# A nanobody against a Pleosporales ACB domain

The target is an acyl-CoA-binding (ACB) domain-containing protein from Pleosporales fungi, possibly represented here by a single domain. The site spans several helices and their neighbouring loops.

Target sequence: MTGAKFQEVYKKVSDMGTRLKKEGKSGPSNDEQLQLYGYAKIAEGKDFSAASKPGMFDMAGKAKYNKWKEFVDAGVSQKDAEDKYVKVGEDILAKYDV

Starting nanobody (VHH): EVQLVESGGGLVQPGGSLRLSCAASGFTSNNIVFGWFRQAPGQEREFVALIRWRTGSTDYSDSARGRFTISRDNAKNTVYLQMNSLKPEDTGVYFCAAKVLSRWILEPGEIYWGQGTQVTVSS

In silico complex, binder last:
Amino acid sequence: MTGAKFQEVYKKVSDMGTRLKKEGKSGPSNDEQLQLYGYAKIAEGKDFSAASKPGMFDMAGKAKYNKWKEFVDAGVSQKDAEDKYVKVGEDILAKYDV
Amino acid sequence: EVQLVESGGGLVQPGGSLRLSCAASGFTSNNIVFGWFRQAPGQEREFVALIRWRTGSTDYSDSARGRFTISRDNAKNTVYLQMNSLKPEDTGVYFCAAKVLSRWILEPGEIYWGQGTQVTVSS
């Protein structure tokens, strides 16, 4: 179960992403988004061994799969992932959620 | 809405060549990837080649590399697959596919498919 601060930032980031897509505006870099993805997967306790490998046509999926694997291989704990997600997410929100 | 219409399939002898076309319409973003997939009866759809519309960069499956070339004509909104040195194992229905890429990669994109065109490589 993720903590309240993680859930708050996760929702703000999700809302920002929806807004940026609708408005067609520039937002976080691919690397910033991949960090959010990888930390969220671990923070939520998702099982990488059950992850489907993305197809060749799914370029974003390949990058996401690889970032998640990278964090799993590095031994990132669920608690550390929560804390890092919040930090990265708040930095991103300050920069792009205007 | 993205619409894709394939053409150019047919019957060809081993070692022969075929050029497939995929006429695309209804896309407004140039941040889109087009690809070719193929499917033999009773098998899953298999990736063949892709091309990024904005940059022209390409990628190929191992079975296609060196024999097939994906290309584009920006003026005609058309993607091509030039298939050379065809083998019986290349037989199948070839589908054009498109995926509109979002800068917000955390939201899944939609894949659009054409109806397919039959390619048969046989003596």
């Amino acid at each position: 179960m993720t903590g309240a601060k993680f859930q708050e930032v996760y929702k703000k980031v999700s809302d920002m992403g929806t807004r940026l897509k609708k408005e067609g505006k520039s937002g976080p870099s691919n690397d910033e988004q991949l960090q959010l993805y990888g930390y969220a997967k671990i923070a939520e306790g998702k099982d990488f061994s059950a992850a489907s490998k993305p197809g060749m046509f799914d370029m974003a999926g390949k990058a996401k799969y690889n970032k998640w694997k990278e964090f799993v291989d590095a031994g990132v704990s669920q608690k550390d992932a929560e804390d890092k997600y919040v930090k990265v997410g708040e930095d991103i929100l300050a920069k792009y959620d205007v | 809405e993205v619409q894709l219409v394939e053409s150019g399939g047919g019957l060809v002898q081993p070692g022969g060549s075929l050029r497939l076309s995929c006429a695309a319409s209804g896309f407004t973003s140039n941040n889109i990837v087009f690809g070719w997939f193929r499917q033999a009866p009773g098998q899953e759809r298999e990736f063949v080649a892709l091309i990024r519309w904005r940059t022209g960069s390409t990628d190929y499956s191992d079975s296609a590399r060196g024999r097939f070339t994906i290309s584009r004509d920006n003026a005609k909104n058309t993607v091509y697959l030039q298939m050379n040195s065809l083998k019986p194992e290349d037989t199948g229905v070839y589908f054009c596919a498109a995926k509109v890429l979002s800068r917000w990669i955390l939201e899944p994109g939609e894949i659009y498919w054409g109806q397919g065109t039959q390619v048969t490589v046989s003596s």

Residues are numbered sequentially along each chain, not by an antibody scheme. All structures, and all verdicts on whether binding rises, falls or holds, are computed rather than measured.

In the starting model, the binder's Val33, Phe37, Leu50, Ala97, Lys99 and Ile111 surround target Phe57. The binder's CDR3 loop also lays Trp104, Ile105 and Leu106 around target Gln33, while its Glu107 forms a salt bridge with target Lys21. Every substitution is made in the binder, starting from the best design so far.

## CDR2 and the middle of CDR3

Is Phe34→Tyr + Leu50→Val + Arg52→Lys + Leu106→Ile bad news for binding? Yes, the prediction is unfavorable. Originally, Leu50 rests against target Phe57 and Met59, and Leu106 against target Gln33 and Tyr37, while Phe34 and Arg52 only graze the target. The variant cannot be placed reliably. Reshaping both leucines may spoil their fit, but no single substitution can be blamed.

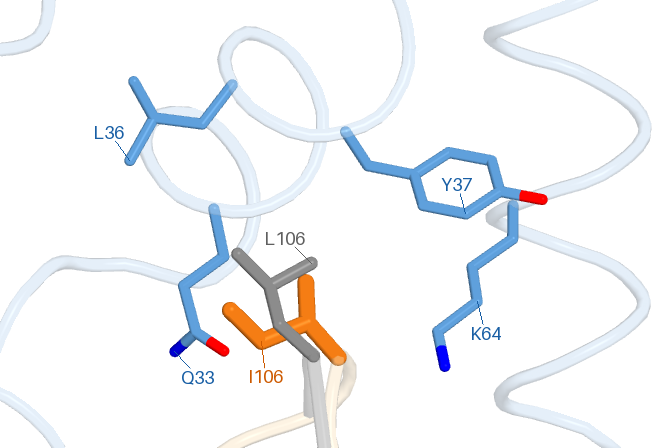
Leu106→Ile is shown near target Gln33, Tyr37 and Lys64, with the old side chain gray, the new one orange and target residues blue. The close-ups each come from a single predicted structure, whose polar contacts are dashed; the text follows the consensus of the predictions, so the two can differ.

Does Arg103→Lys weaken the interaction? Yes, it is predicted to. Arg103 makes a backbone hydrogen bond to target Gln33, whereas the lysine variant has no dependable pose. Positive charge alone apparently does not suffice, though a backbone contact does not explain why.

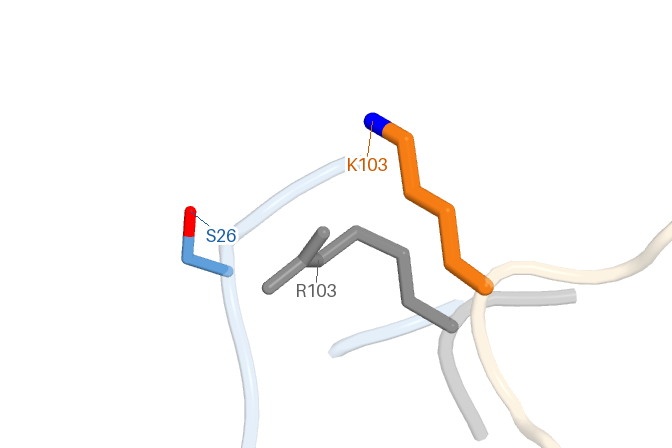
Arg103→Lys is shown beside target Ser26.

How does binding shift, if at all, with Ile105→Pro? Predicted binding shifts downward. Ile105 touches target Gln33, Leu34 and Ala60 and makes backbone hydrogen bonds to Gln33 and Lys64. The variant's contacts are uncertain, but proline lacks an amide hydrogen and restricts the backbone, which could disrupt that arrangement.

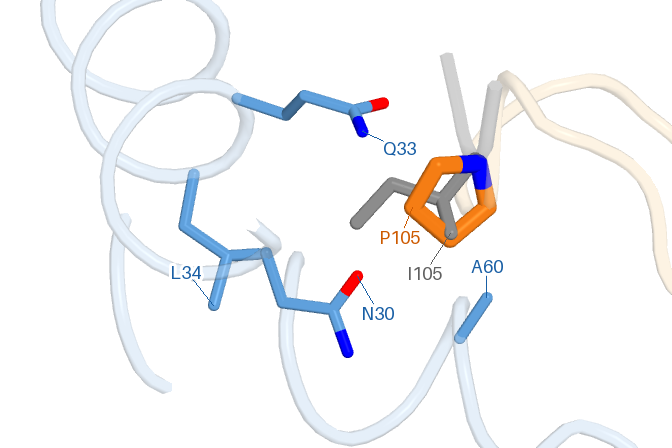
Ile105→Pro is laid onto the earlier design's pose, near target Asn30, Gln33, Leu34 and Ala60.

Say Arg52→Gly goes into the binder: gain, loss or no real change? A predicted loss. Arg52 only brushes target Met59, too little to explain the result, and the variant's placement is unclear. Glycine may make CDR2 too flexible.

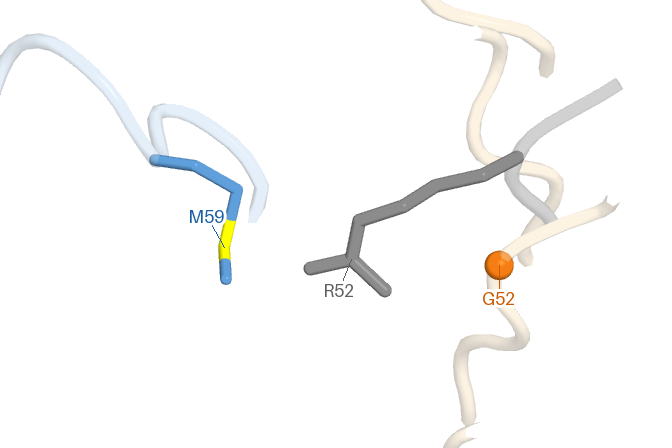
Arg52→Gly is shown beside target Met59.

## CDR3 between target Gln33 and Phe57

Does Arg103→Asn outperform the best design so far? No, predicted binding is on par, and arginine stays. Asparagine preserves the backbone hydrogen bond to target Gln33, although binder Glu107 loses its salt bridge to target Lys21. In this design, position 103 seems not to require a charge.

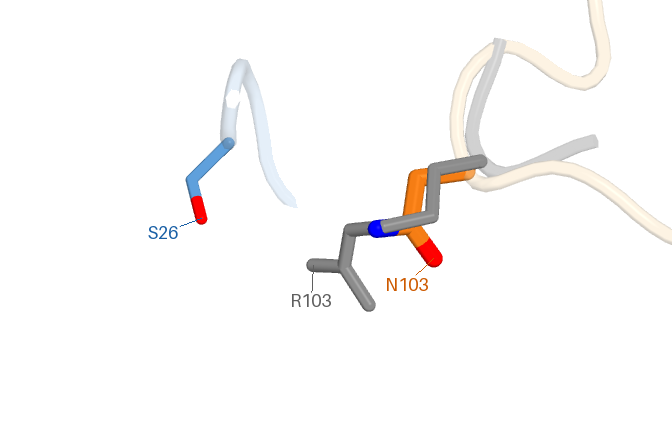
Arg103→Asn is shown beside target Ser26.

Would Lys99→Ile be bad news for binding? Yes, according to the prediction. Lys99 lies against target Phe57 and forms a salt bridge with target Asp58. With isoleucine, no trustworthy pose emerges. Either the lost charge or the branching close to the backbone could be responsible.

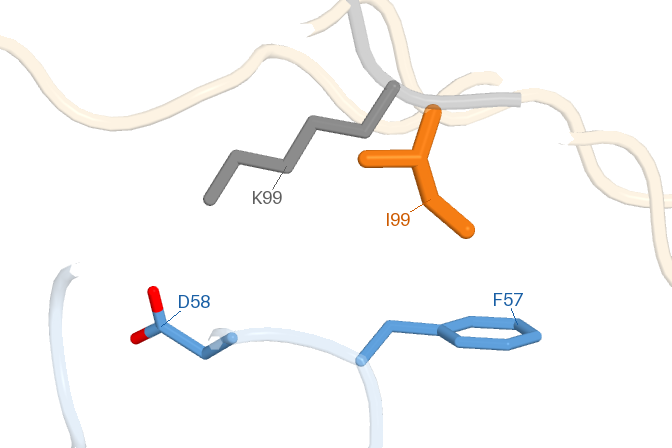
Lys99→Ile is shown with target Phe57 and Asp58.

Does Ile105→Leu weaken the interaction? Yes, the modelled interaction weakens. Isoleucine's packing against target Gln33, Leu34 and Ala60 gives way to an uncertain placement. Because the two side chains are hydrophobic isomers, shape probably matters here.

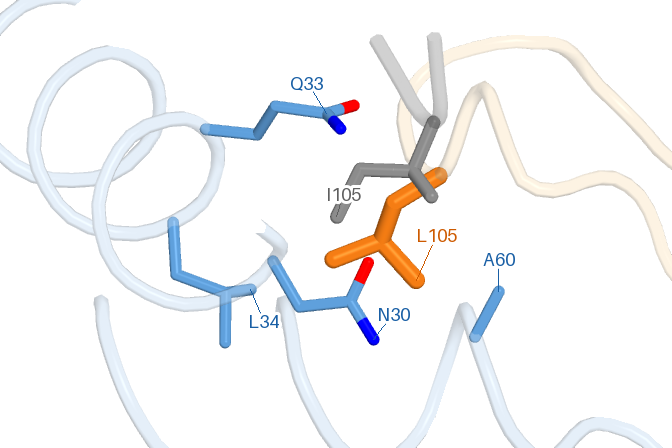
Ile105→Leu is shown among target Asn30, Gln33, Leu34 and Ala60.

Which way, if any, does binding shift with Ala97→Phe + Lys99→Arg + Trp104→Leu + Ile105→Thr? Downward, by prediction. Ala97 and Lys99 flank target Phe57, Ile105 sits by target Leu34, and Trp104 spans target Val13, Met16, Gly17, Pro28 and Gln33. The new contacts cannot be assigned. Crowding at 97 and lost hydrophobic surface at 104 and 105 are plausible but inseparable causes.

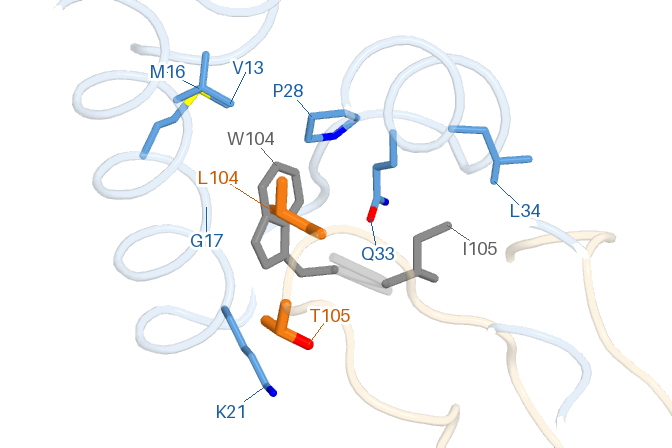
Trp104→Leu + Ile105→Thr is shown with target residues including Met16, Pro28, Gln33 and Leu34.

Suppose the binder carries Ile105→Val: gain, loss or no real change? A predicted gain, and this becomes the best design so far. Valine keeps the packing on target Gln33 and Leu34 and the backbone bond to Gln33. It adds target Asn30, giving up Ala60 and the bond to Lys64.

The smaller side chain, still nonpolar and β-branched, seems to let the interface resettle. Binder Asp59 now meets target Met56, and binder Lys99 trades its salt bridge for a hydrogen bond to the backbone of target Phe57. There are apparent costs too: binder Trp104 leaves target Val13 and Gly17, and binder Arg52 approaches the like-charged target Lys62.

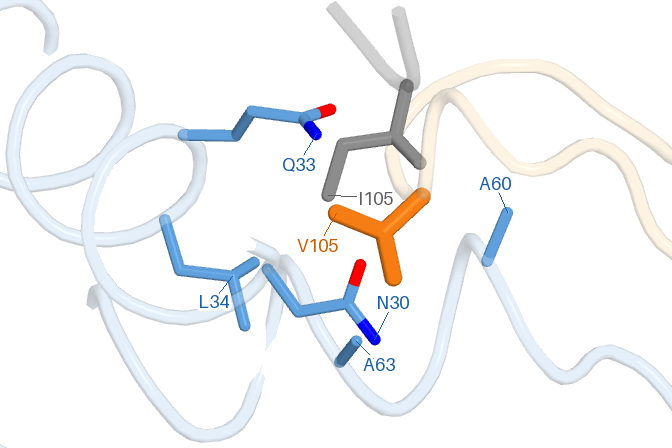
Ile105→Val is shown among target Asn30, Gln33, Leu34, Ala60 and Ala63.

## Contacts across the target's helices and loops

Is it correct that Ser29→Thr + Val105→Pro + Glu107→Asp + Ile111→Leu outperforms the best design so far? No, it is predicted to fall far short. Beforehand, Ser29 has no lasting contact, Val105 hydrogen-bonds to target Gln33, Glu107 pairs with target Lys21, and Ile111 touches target Phe57. Afterward, the pose is unresolved. Proline is a suspect given its earlier result, but this trial does not isolate it.

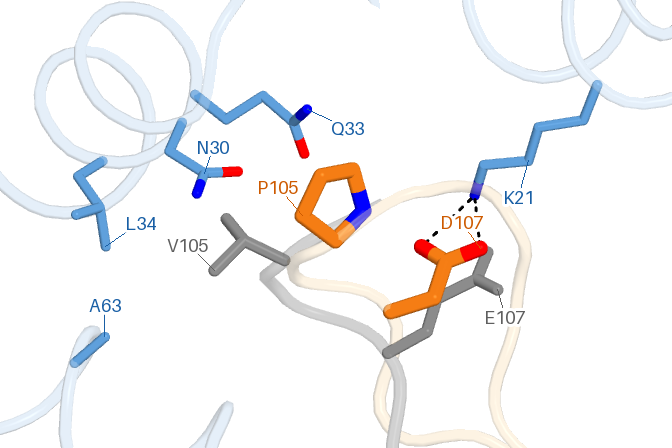
Val105→Pro + Glu107→Asp is shown near target Lys21, Asn30, Gln33 and Leu34.

Is Leu50→Phe bad news for binding? Yes, the predicted loss is large. Leu50, in CDR2, contacts target Phe57 and Met59. The variant finds no convincing placement, perhaps because a rigid ring crowds the space that Phe57 occupies.

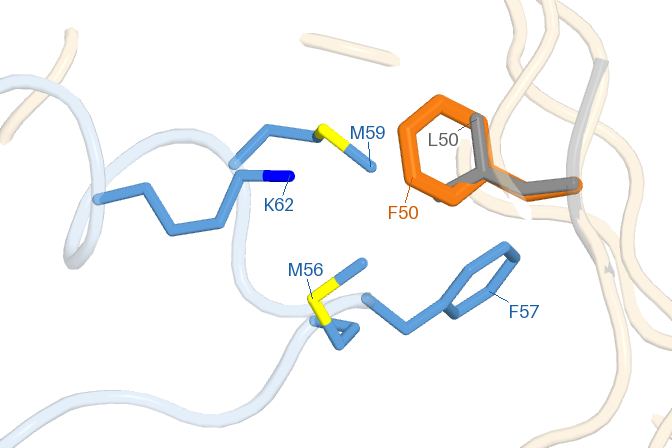
Leu50→Phe is laid onto the earlier design's pose, near target Met56, Phe57, Met59 and Lys62.

Does Val105→Asn weaken the interaction? Yes, computed binding weakens sharply. Valine fits against target Asn30, Gln33 and Leu34, while asparagine's contacts remain undetermined. A polar amide is probably a poor replacement for methyl groups beside Leu34, since burying it costs hydrogen bonds to water.

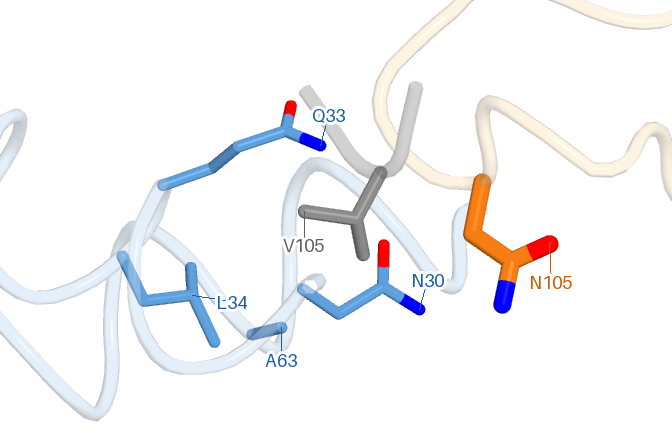
Val105→Asn is shown among target Asn30, Gln33, Leu34 and Ala63.

How does binding move, if at all, with Arg103→Thr? It is predicted to drop steeply. In the Val105 design, Arg103 hydrogen-bonds to the backbone of target Gly24 and Lys25. The variant lacks a reliable pose, and threonine may be too short to reach that loop. Length cannot be the whole explanation, since asparagine fares better than lysine in the starting design.

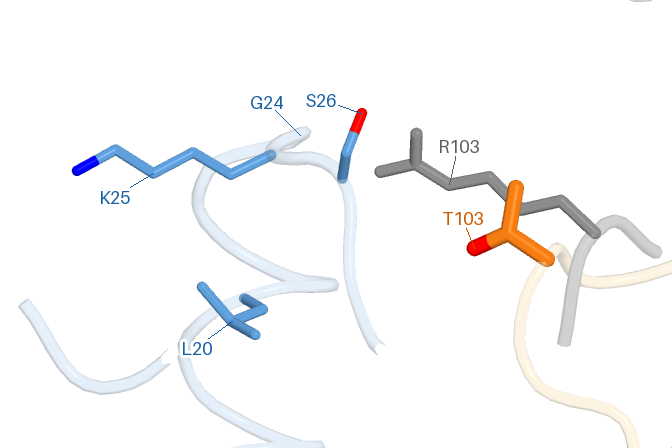
Arg103→Thr is shown with target Leu20, Gly24, Lys25 and Ser26.

Say Leu106→Trp is introduced: gain, loss or no real change? A large predicted loss. Leu106 now nestles among target Leu34, Tyr37 and Lys64. Tryptophan is probably too bulky for that space, although the variant's geometry is too uncertain to confirm a clash.

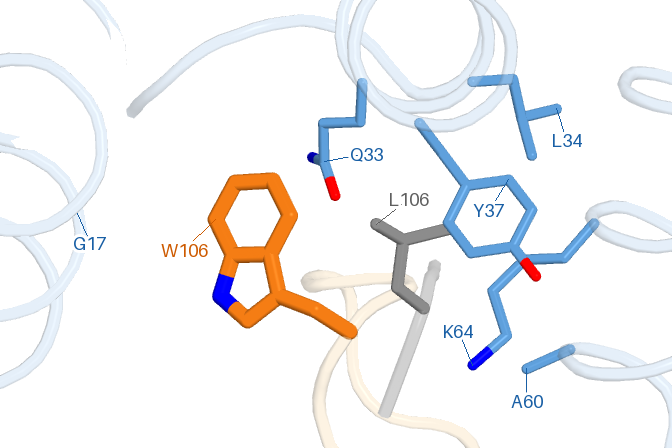
Leu106→Trp is shown with target residues including Leu34, Tyr37 and Lys64.

## The flanks of CDR3

Does Lys99→Leu outperform the best design so far? Yes, predicted binding improves, and leucine is carried forward with Val105. Lysine's hydrogen bond to the backbone of target Phe57 disappears, but leucine still packs against that residue and adds target Met59. A nonpolar side chain plausibly suits these two hydrophobic neighbours. Isoleucine's earlier loss may reflect its different branching, or the salt bridge that Lys99 still makes in the starting design.

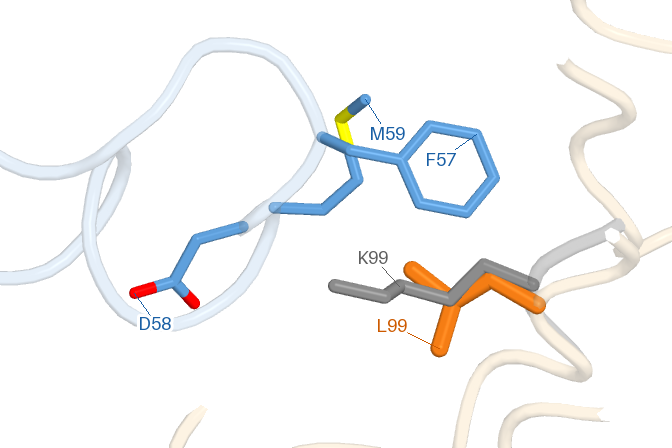
Lys99→Leu is shown with target Phe57, Asp58 and Met59.

Is Asn30→Ser + Glu107→Asp + Glu110→Lys + Ile111→Lys bad news for binding? No, the prediction is good news, and all four are kept. Binder positions 30 and 110 make no persistent contact before or after. Asp107 preserves the salt bridge to target Lys21, and Lys111 maintains contact with target Phe57, presumably through its hydrocarbon stem. Elsewhere, binder Leu50 picks up packing on target Met59, and binder Arg103 loses its bond to target Lys25. These contacts do not clearly explain the gain, and no substitution earns the credit alone.

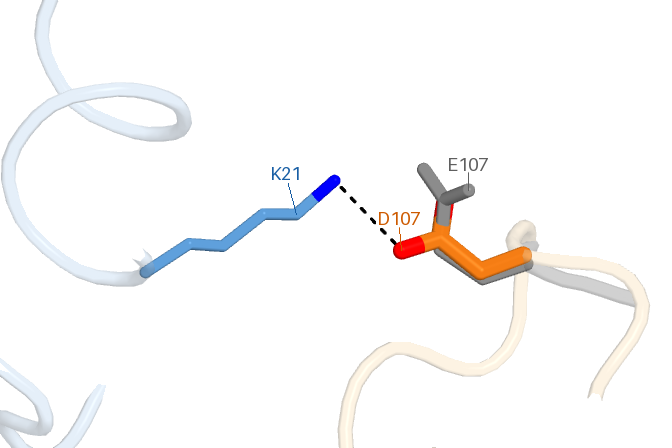
Glu107→Asp is shown beside target Lys21.

## The whole interface

The overall best design carries Asn30→Ser + Lys99→Leu + Ile105→Val + Glu107→Asp + Glu110→Lys + Ile111→Lys. It is predicted to bind far better than the starting nanobody, with a confidently modelled interface.

Final sequence: EVQLVESGGGLVQPGGSLRLSCAASGFTSSNIVFGWFRQAPGQEREFVALIRWRTGSTDYSDSARGRFTISRDNAKNTVYLQMNSLKPEDTGVYFCAALVLSRWVLDPGKKYWGQGTQVTVSS

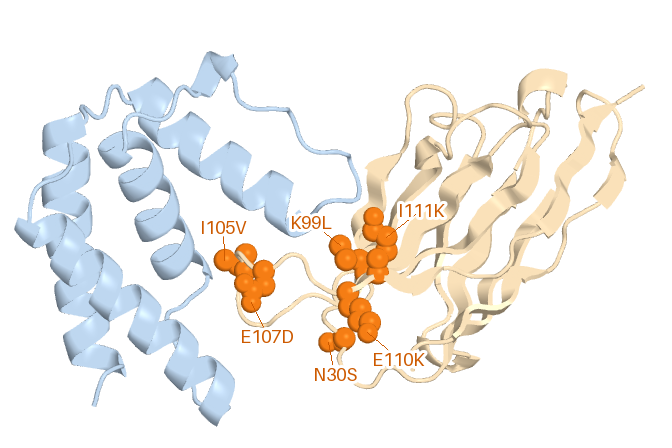
The final complex is shown with the target pale blue, the binder pale orange and side chains that differ from the start as orange spheres.

The predictions favor a largely hydrophobic enclosure for target Phe57, formed by binder Val33, Phe37, Phe47, Leu50, Ala97, Leu99 and Lys111. Leucine is the preferred side chain among those tried at 50 and 99. Alongside, binder Phe47 and Asp59 cover target Met56, and binder Leu101 helps cover target Met59.

Along the helices, they favor a small, β-branched, nonpolar residue at binder position 105, with its backbone bonded to target Gln33. The best model also retains aromatic Trp104 against target Leu20, Lys21 and Pro28, aliphatic Leu106 against target Tyr37 and Lys64, and an acidic residue at 107 opposite target Lys21.

In the binder, the predictions disfavor the larger aromatics tried at 50 and 106, glycine at 52, isoleucine at 99, lysine or threonine at 103, and proline, leucine or asparagine at 105. Even isomers fare differently here, so hydrophobicity appears to help only when the shape fits.